Interviewer: What chemical problem does this site on a bacterial PLAT domain-containing protein pose?

Designer: Its strands and loops display aromatic and aliphatic side chains among polar groups. A binder has to cover the greasy parts while leaving the polar ones with hydrogen-bond partners.

Interviewer: The target sequence is MNTVTMAVTNQLNAPVGGSFLVRNSGGYVSRFSVSYKFEGQDFSKDSGEFTAGVNKSISIPAGATEIHLKVEEAWFIGSWSTIFTQDFNSPVTKCYEISGTTLNPSWKEISC

The starting helical minibinder is NIMKKLKKLARKFGVSLSKVVGQYNFLMYAAKDPKLRRKAKAKLRKQIKTQPDPDIKDFHKDLLAMLN

The predicted pose of the binder on its target:
Amino acid sequence: MNTVTMAVTNQLNAPVGGSFLVRNSGGYVSRFSVSYKFEGQDFSKDSGEFTAGVNKSISIPAGATEIHLKVEEAWFIGSWSTIFTQDFNSPVTKCYEISGTTLNPSWKEISC
Amino acid sequence: NIMKKLKKLARKFGVSLSKVVGQYNFLMYAAKDPKLRRKAKAKLRKQIKTQPDPDIKDFHKDLLAMLN
């Protein structure tokens, strides 16, 4: 097996990472977090706060498991409520749009 | 009274009073709709149960009482 063939085969068999993107189209401040298990340890990443018209992304390392996405909105200053959550067994690449108002938020998956 | 508590929240979070008042006014206006009122009350009950900050918890109790 030559070097090029081995490199291509190795790349095709390698686990791949993922990412979440959240687009805020709602009338509120949002944030999201991703937790996962990686190499036997628990990890968490947070987007920070972002407002309407802003997108944020969080990457997920290859080999992560027990992946939990939680997307929240600030319905009143200092007070957060969950818009939605998602759970995955392995990394995925997903893009979402959140919309609506503080009392009636909505979400949907969108094309990346 | 409610204005005093709104001023306290604005100072606590380092945001303008007009923003906090705006959020309060929106909530009171939206709660005129029975469907949105039920949603607001549900959010308030959950926040009261889980909120660690006593000032925010107390304010949420006042809001809930206003919505009956």

How are its mutants judged?

Designer: Structures and outcomes alike are computed predictions, not laboratory measurements. Each mutant is compared with the parent sequence, meaning the best design so far. Mutations are always in the 68-residue binder, and residues numbered 73 and above are the target's.

Interviewer: What happens with Y24→R + L27→A?

Designer: The pair is predicted to impair binding. Y24 grazes target F76, and L27 grazes W75 and L103. The mutant cannot be placed reliably, so its contacts offer no explanation.

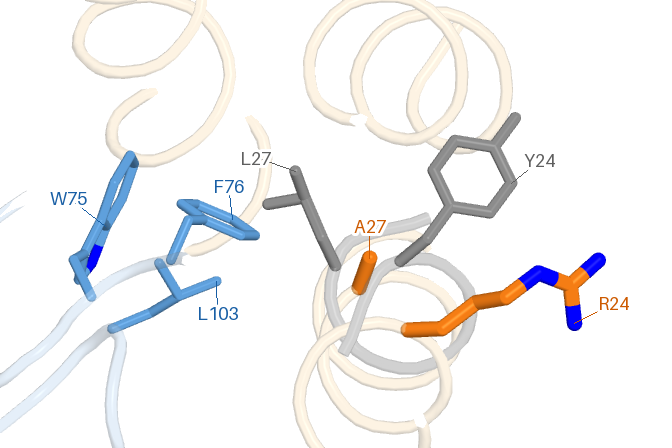
Y24→R + L27→A near target W75, F76 and L103, with old side chains gray, new ones orange and target residues blue. These views use one predicted model apiece and draw its polar contacts as dashes; some don't hold up in repeat predictions, and the text doesn't count them.

Interviewer: And K39→Q?

Designer: Predicted binding is about the same. The lysine's hydrogen bond to target N104 gives way to faint contact with L103 and N104, suggesting that bond is dispensable.

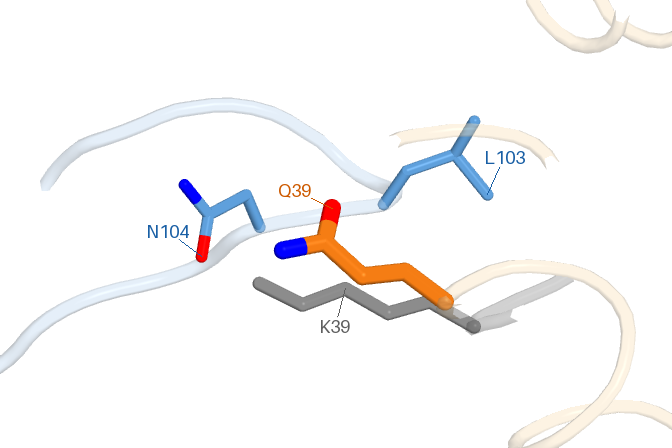
K39→Q beside target L103 and N104.

Interviewer: How about L9→F + Q51→L?

Designer: This mutant is predicted to bind worse. L9 in helix 1 brushes target F76, and loop residue Q51 brushes G78. With no trustworthy placement of the mutant, the cause is unclear.

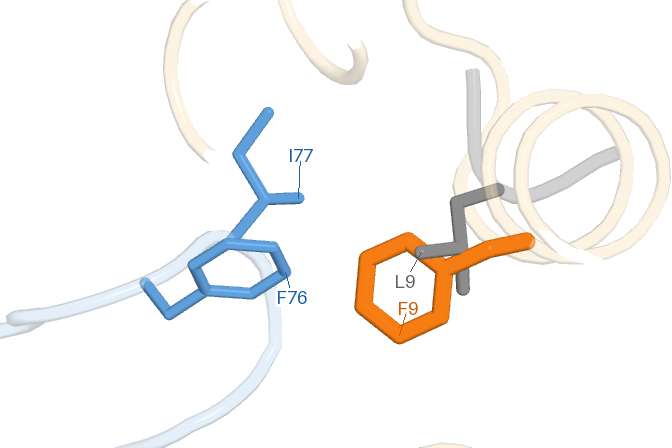
L9→F near target F76 and I77.

Interviewer: What does A40→I do?

Designer: The modelled interface improves, and this becomes the parent sequence. Both residues rest against target L103 from helix 3, but isoleucine probably covers it more fully. Binder L27 also gains contact with F76, and K39 a hydrogen bond to the L103 backbone.

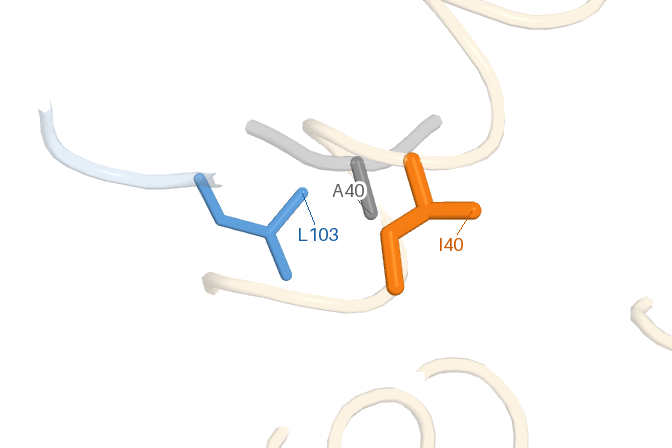
A40→I beside target L103.

Interviewer: And K57→R?

Designer: No real change is expected. Neither side chain at this helix 4 position consistently reaches the target, and the charge is conserved.

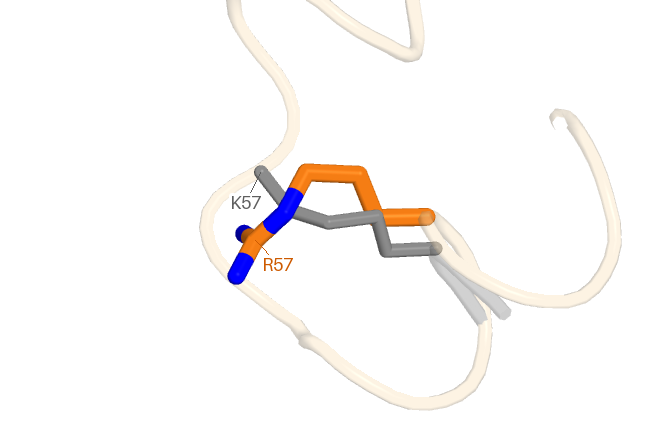
K57→R, with no target residue near enough to draw.

Interviewer: What about V15→I?

Designer: It is expected to hurt. This loop valine nestles against target I77, whereas isoleucine only skims it, although binder Q23 gains contact there. The extra carbon may spoil a close fit.

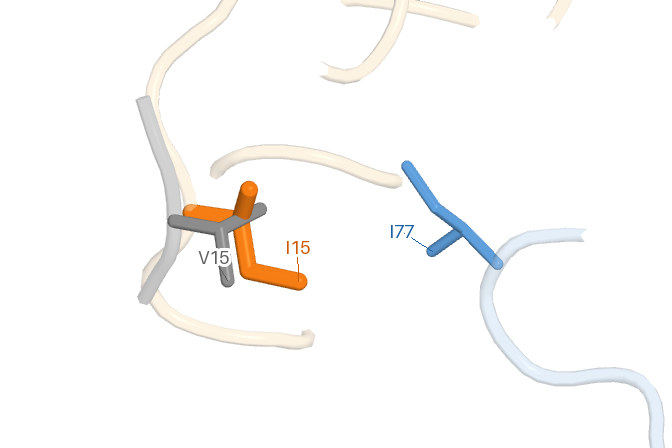
V15→I beside target I77.

Interviewer: How does L27→F + F59→Q fare?

Designer: The modelled interface deteriorates. F27 keeps target W75 and F76 and adds L103, and Q59 still meets F76. However, binder K39 loses its bond to the L103 backbone, and Q47 its contact with S79. Either added bulk at 27 or polarity at 59 could be responsible.

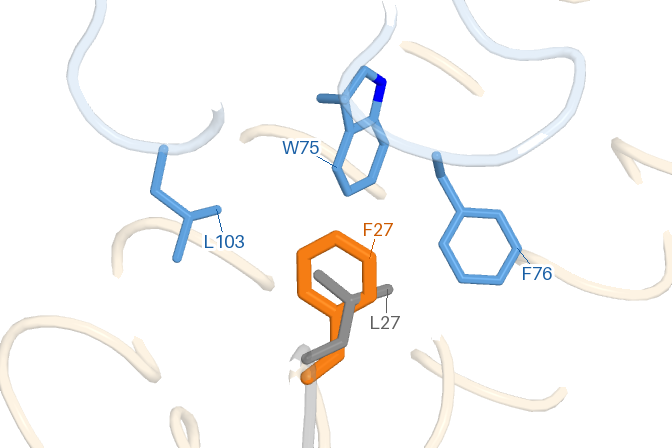
L27→F among target W75, F76 and L103.

Interviewer: And L6→K?

Designer: Predicted binding holds roughly level, so the parent sequence stays. A glancing contact from helix 1 to target F76 disappears, while binder K19 and Q23 replace V20 against I77. L6 seems peripheral.

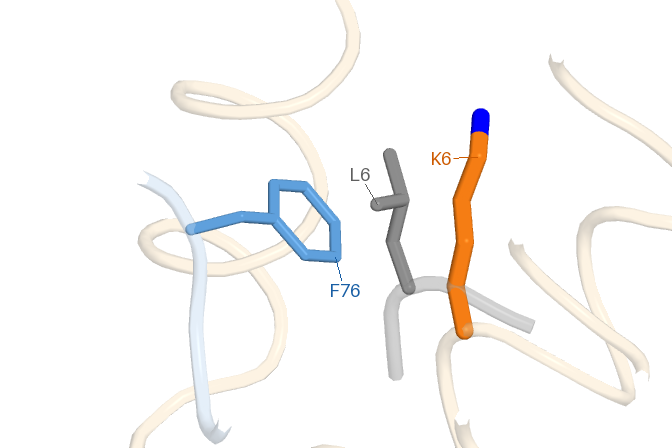
L6→K near target F76.

Interviewer: What comes of F13→V?

Designer: It is predicted to diminish binding sharply. The ring in helix 1 lies across target I77 and G78, and with valine no dependable bound arrangement emerges. Presumably valine is too short to cover that loop, and it also suits a helix less well.

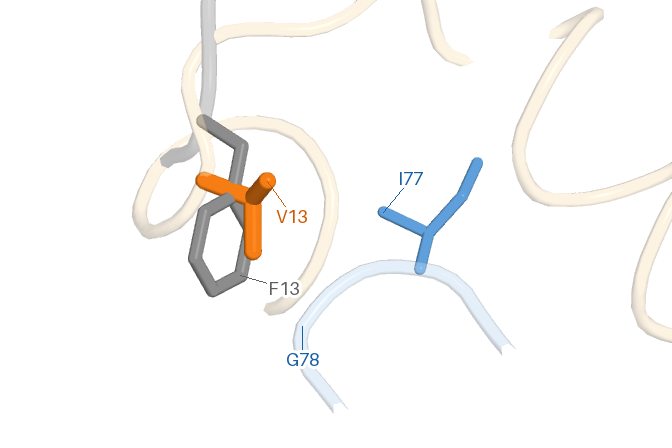
F13→V beside target I77 and G78.

Interviewer: What about Q51→N + L63→M?

Designer: Together they are predicted to boost binding, and both join the parent sequence. Where glutamine only brushes target G78, the shorter asparagine hydrogen-bonds to its backbone. In helix 4, flexible methionine reaches F76, where leucine has no lasting contact. Binder L9 and I56 also gain I77, and H60 gains F76. The credit cannot be divided between the mutations.

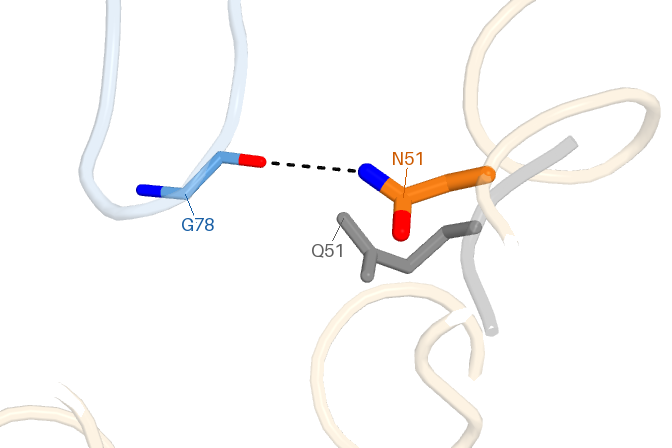
Q51→N beside target G78.

Interviewer: And H60→Q + M63→F?

Designer: That combination is expected to hurt. Q60 keeps histidine's hydrogen bond to target S79, but both positions let go of F76. Uncovering that ring is a plausible cause.

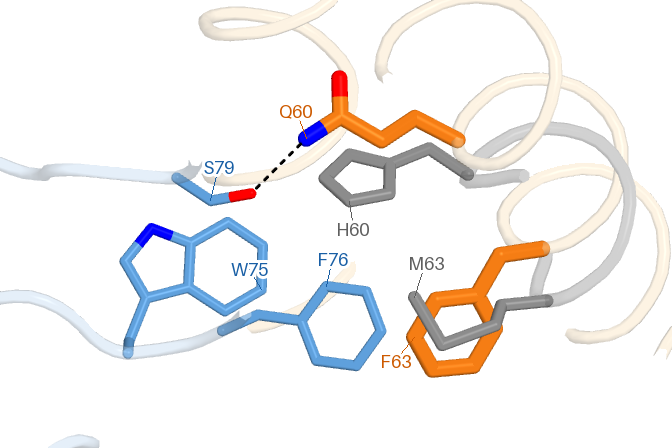
H60→Q + M63→F near target W75, F76 and S79.

Interviewer: How does K43→I + Q47→M turn out?

Designer: It is predicted to bind worse. Both helix 3 positions still lean on target W75, but 43 loses L103 and its hydrogen bond to S81, and 47 loses S79. Elsewhere, binder L9 shifts from I77 to F76, I56 leaves I77, and F26 leaves L103. This edge appears to suit long side chains with polar tips.

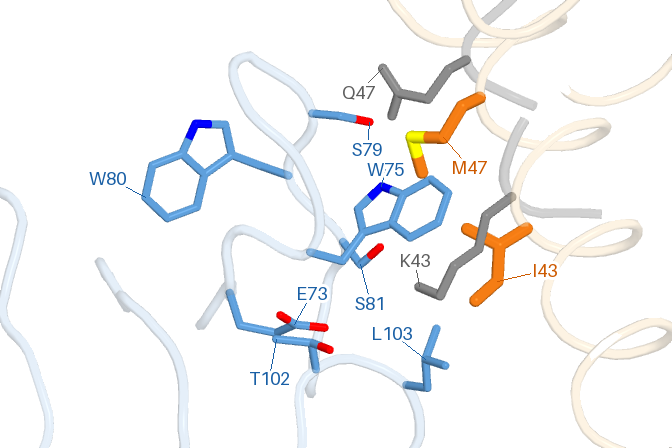
K43→I + Q47→M with target residues including W75, S79, S81 and L103.

Interviewer: What about L27→M + N51→S?

Designer: The modelled interface deteriorates greatly. Methionine keeps target W75 but trades F76 for L103, and serine, perhaps too short, loses the G78 backbone bond. Binder Q47 also comes off W75, and I56 off I77. Either mutation could account for the drop.

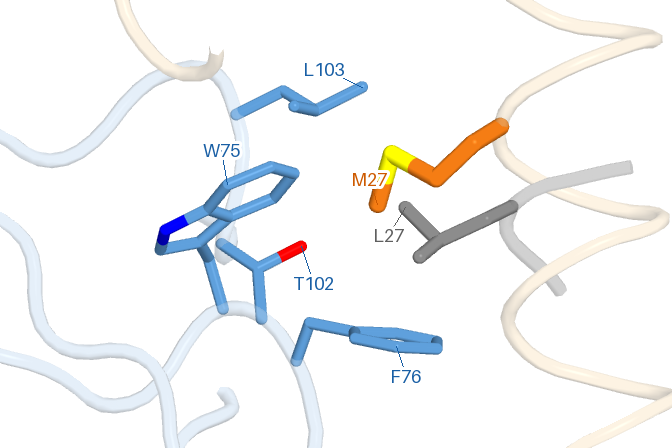
L27→M among target W75, F76, T102 and L103.

Interviewer: And M3→I + Q23→K?

Designer: These are predicted to impair binding. Position 3 has no persistent target contact either way. In helix 2, lysine stays against target F76 but lacks glutamine's hydrogen bond to the I77 backbone. That loss is the likelier cause, though it is not isolated, and new contacts from binder Y24 to F76 and H60 to W75 do not compensate.

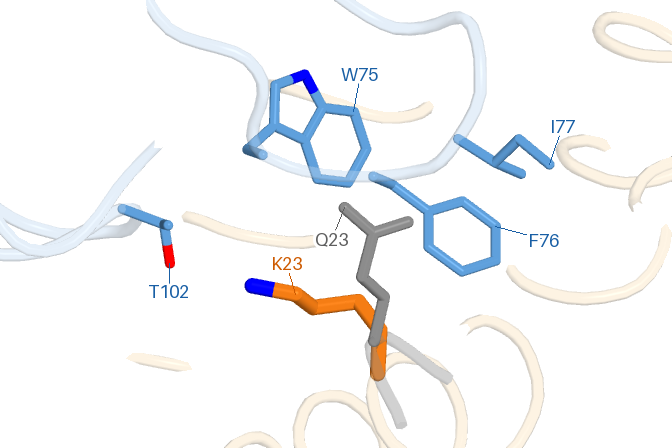
Q23→K near target W75, F76, I77 and T102.

Interviewer: What does F59→Y do?

Designer: It is predicted to diminish binding. Tyrosine still meets target F76, but its helix 4 neighbours H60 and M63 lose that ring, and I56 loses I77. The added hydroxyl may push the helix away.

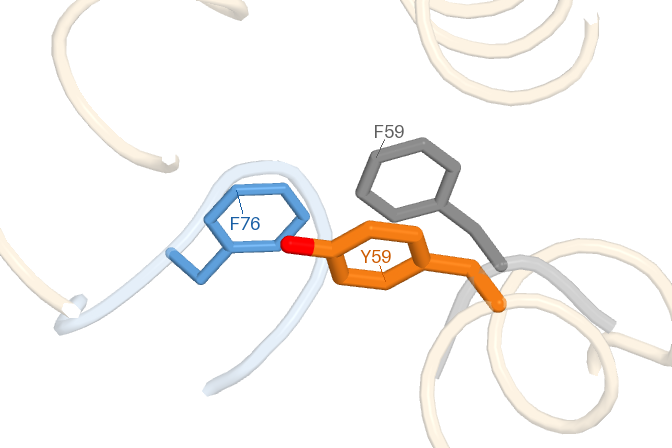
F59→Y beside target F76.

Interviewer: And F59→V?

Designer: This one is expected to help, and it enters the parent sequence. Valine retains the contact with target F76, while binder L9 gains F76 and H60 gains W75, though I56 loses I77. A compact nonpolar residue may let its neighbours settle closer, which would also fit the results with tyrosine and glutamine.

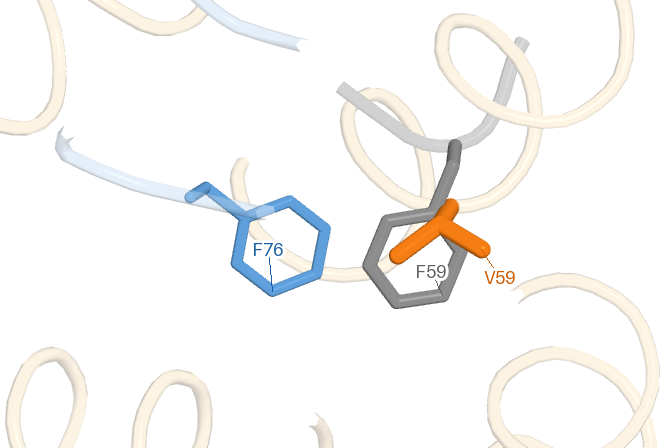
F59→V beside target F76.

Interviewer: What happens with L27→E?

Designer: The mutant is predicted to bind worse. From helix 2, leucine spans target W75, F76 and L103, while glutamate keeps only W75. A charge is probably costly among these nonpolar groups.

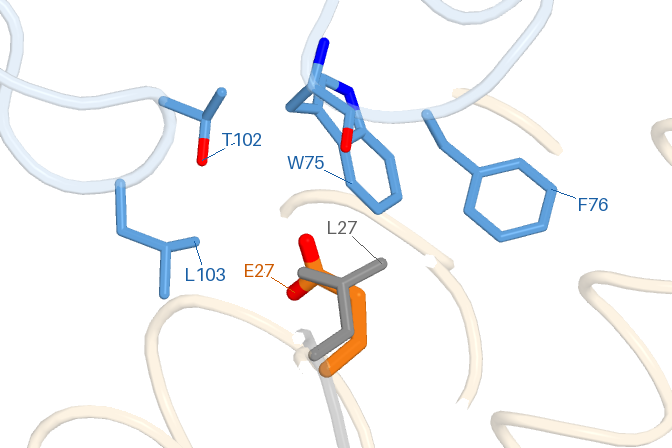
L27→E among target W75, F76, T102 and L103.

Interviewer: Which design is best overall?

Designer: The one carrying A40→I + Q51→N + F59→V + L63→M. It is predicted to bind far better than the start, with a confidently modelled interface. Its sequence is NIMKKLKKLARKFGVSLSKVVGQYNFLMYAAKDPKLRRKIKAKLRKQIKTNPDPDIKDVHKDMLAMLN

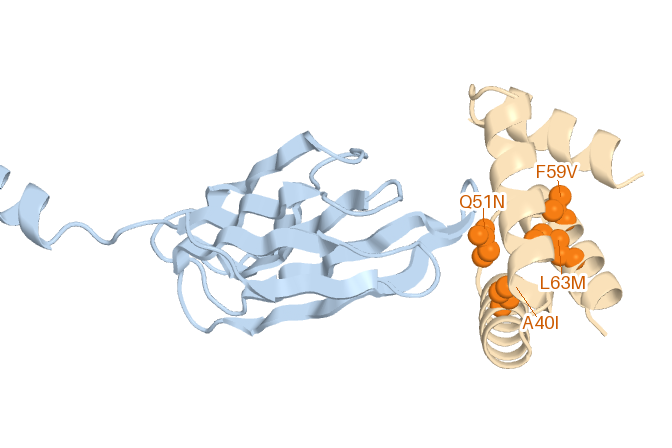
The final complex, with the target pale blue, the binder pale orange and side chains that differ from the start as orange spheres.

Interviewer: So what does this target want from a binder?

Designer: The predictions favor closely fitted nonpolar cover for target W75, F76, I77 and L103. On the binder, that means an aromatic ring at 13 and valine at 15 against I77, leucine at 27 bridging the other three, and isoleucine at 40 on L103. Around F76, they favor a small nonpolar residue at 59, alongside H60 and M63.

They also favor polar tips that reach a partner: binder Q23, Q47 and N51 bond to the target backbone at I77, W80 and G78, while K43 and H60 bond to S81 and S79. Support for these, and for M63, comes from paired mutations, so their individual roles are less certain.

The predictions argue against shrinking 13, enlarging 15, placing a negative charge at 27, adding a hydroxyl to the ring at 59, or making 43 and 47 both nonpolar.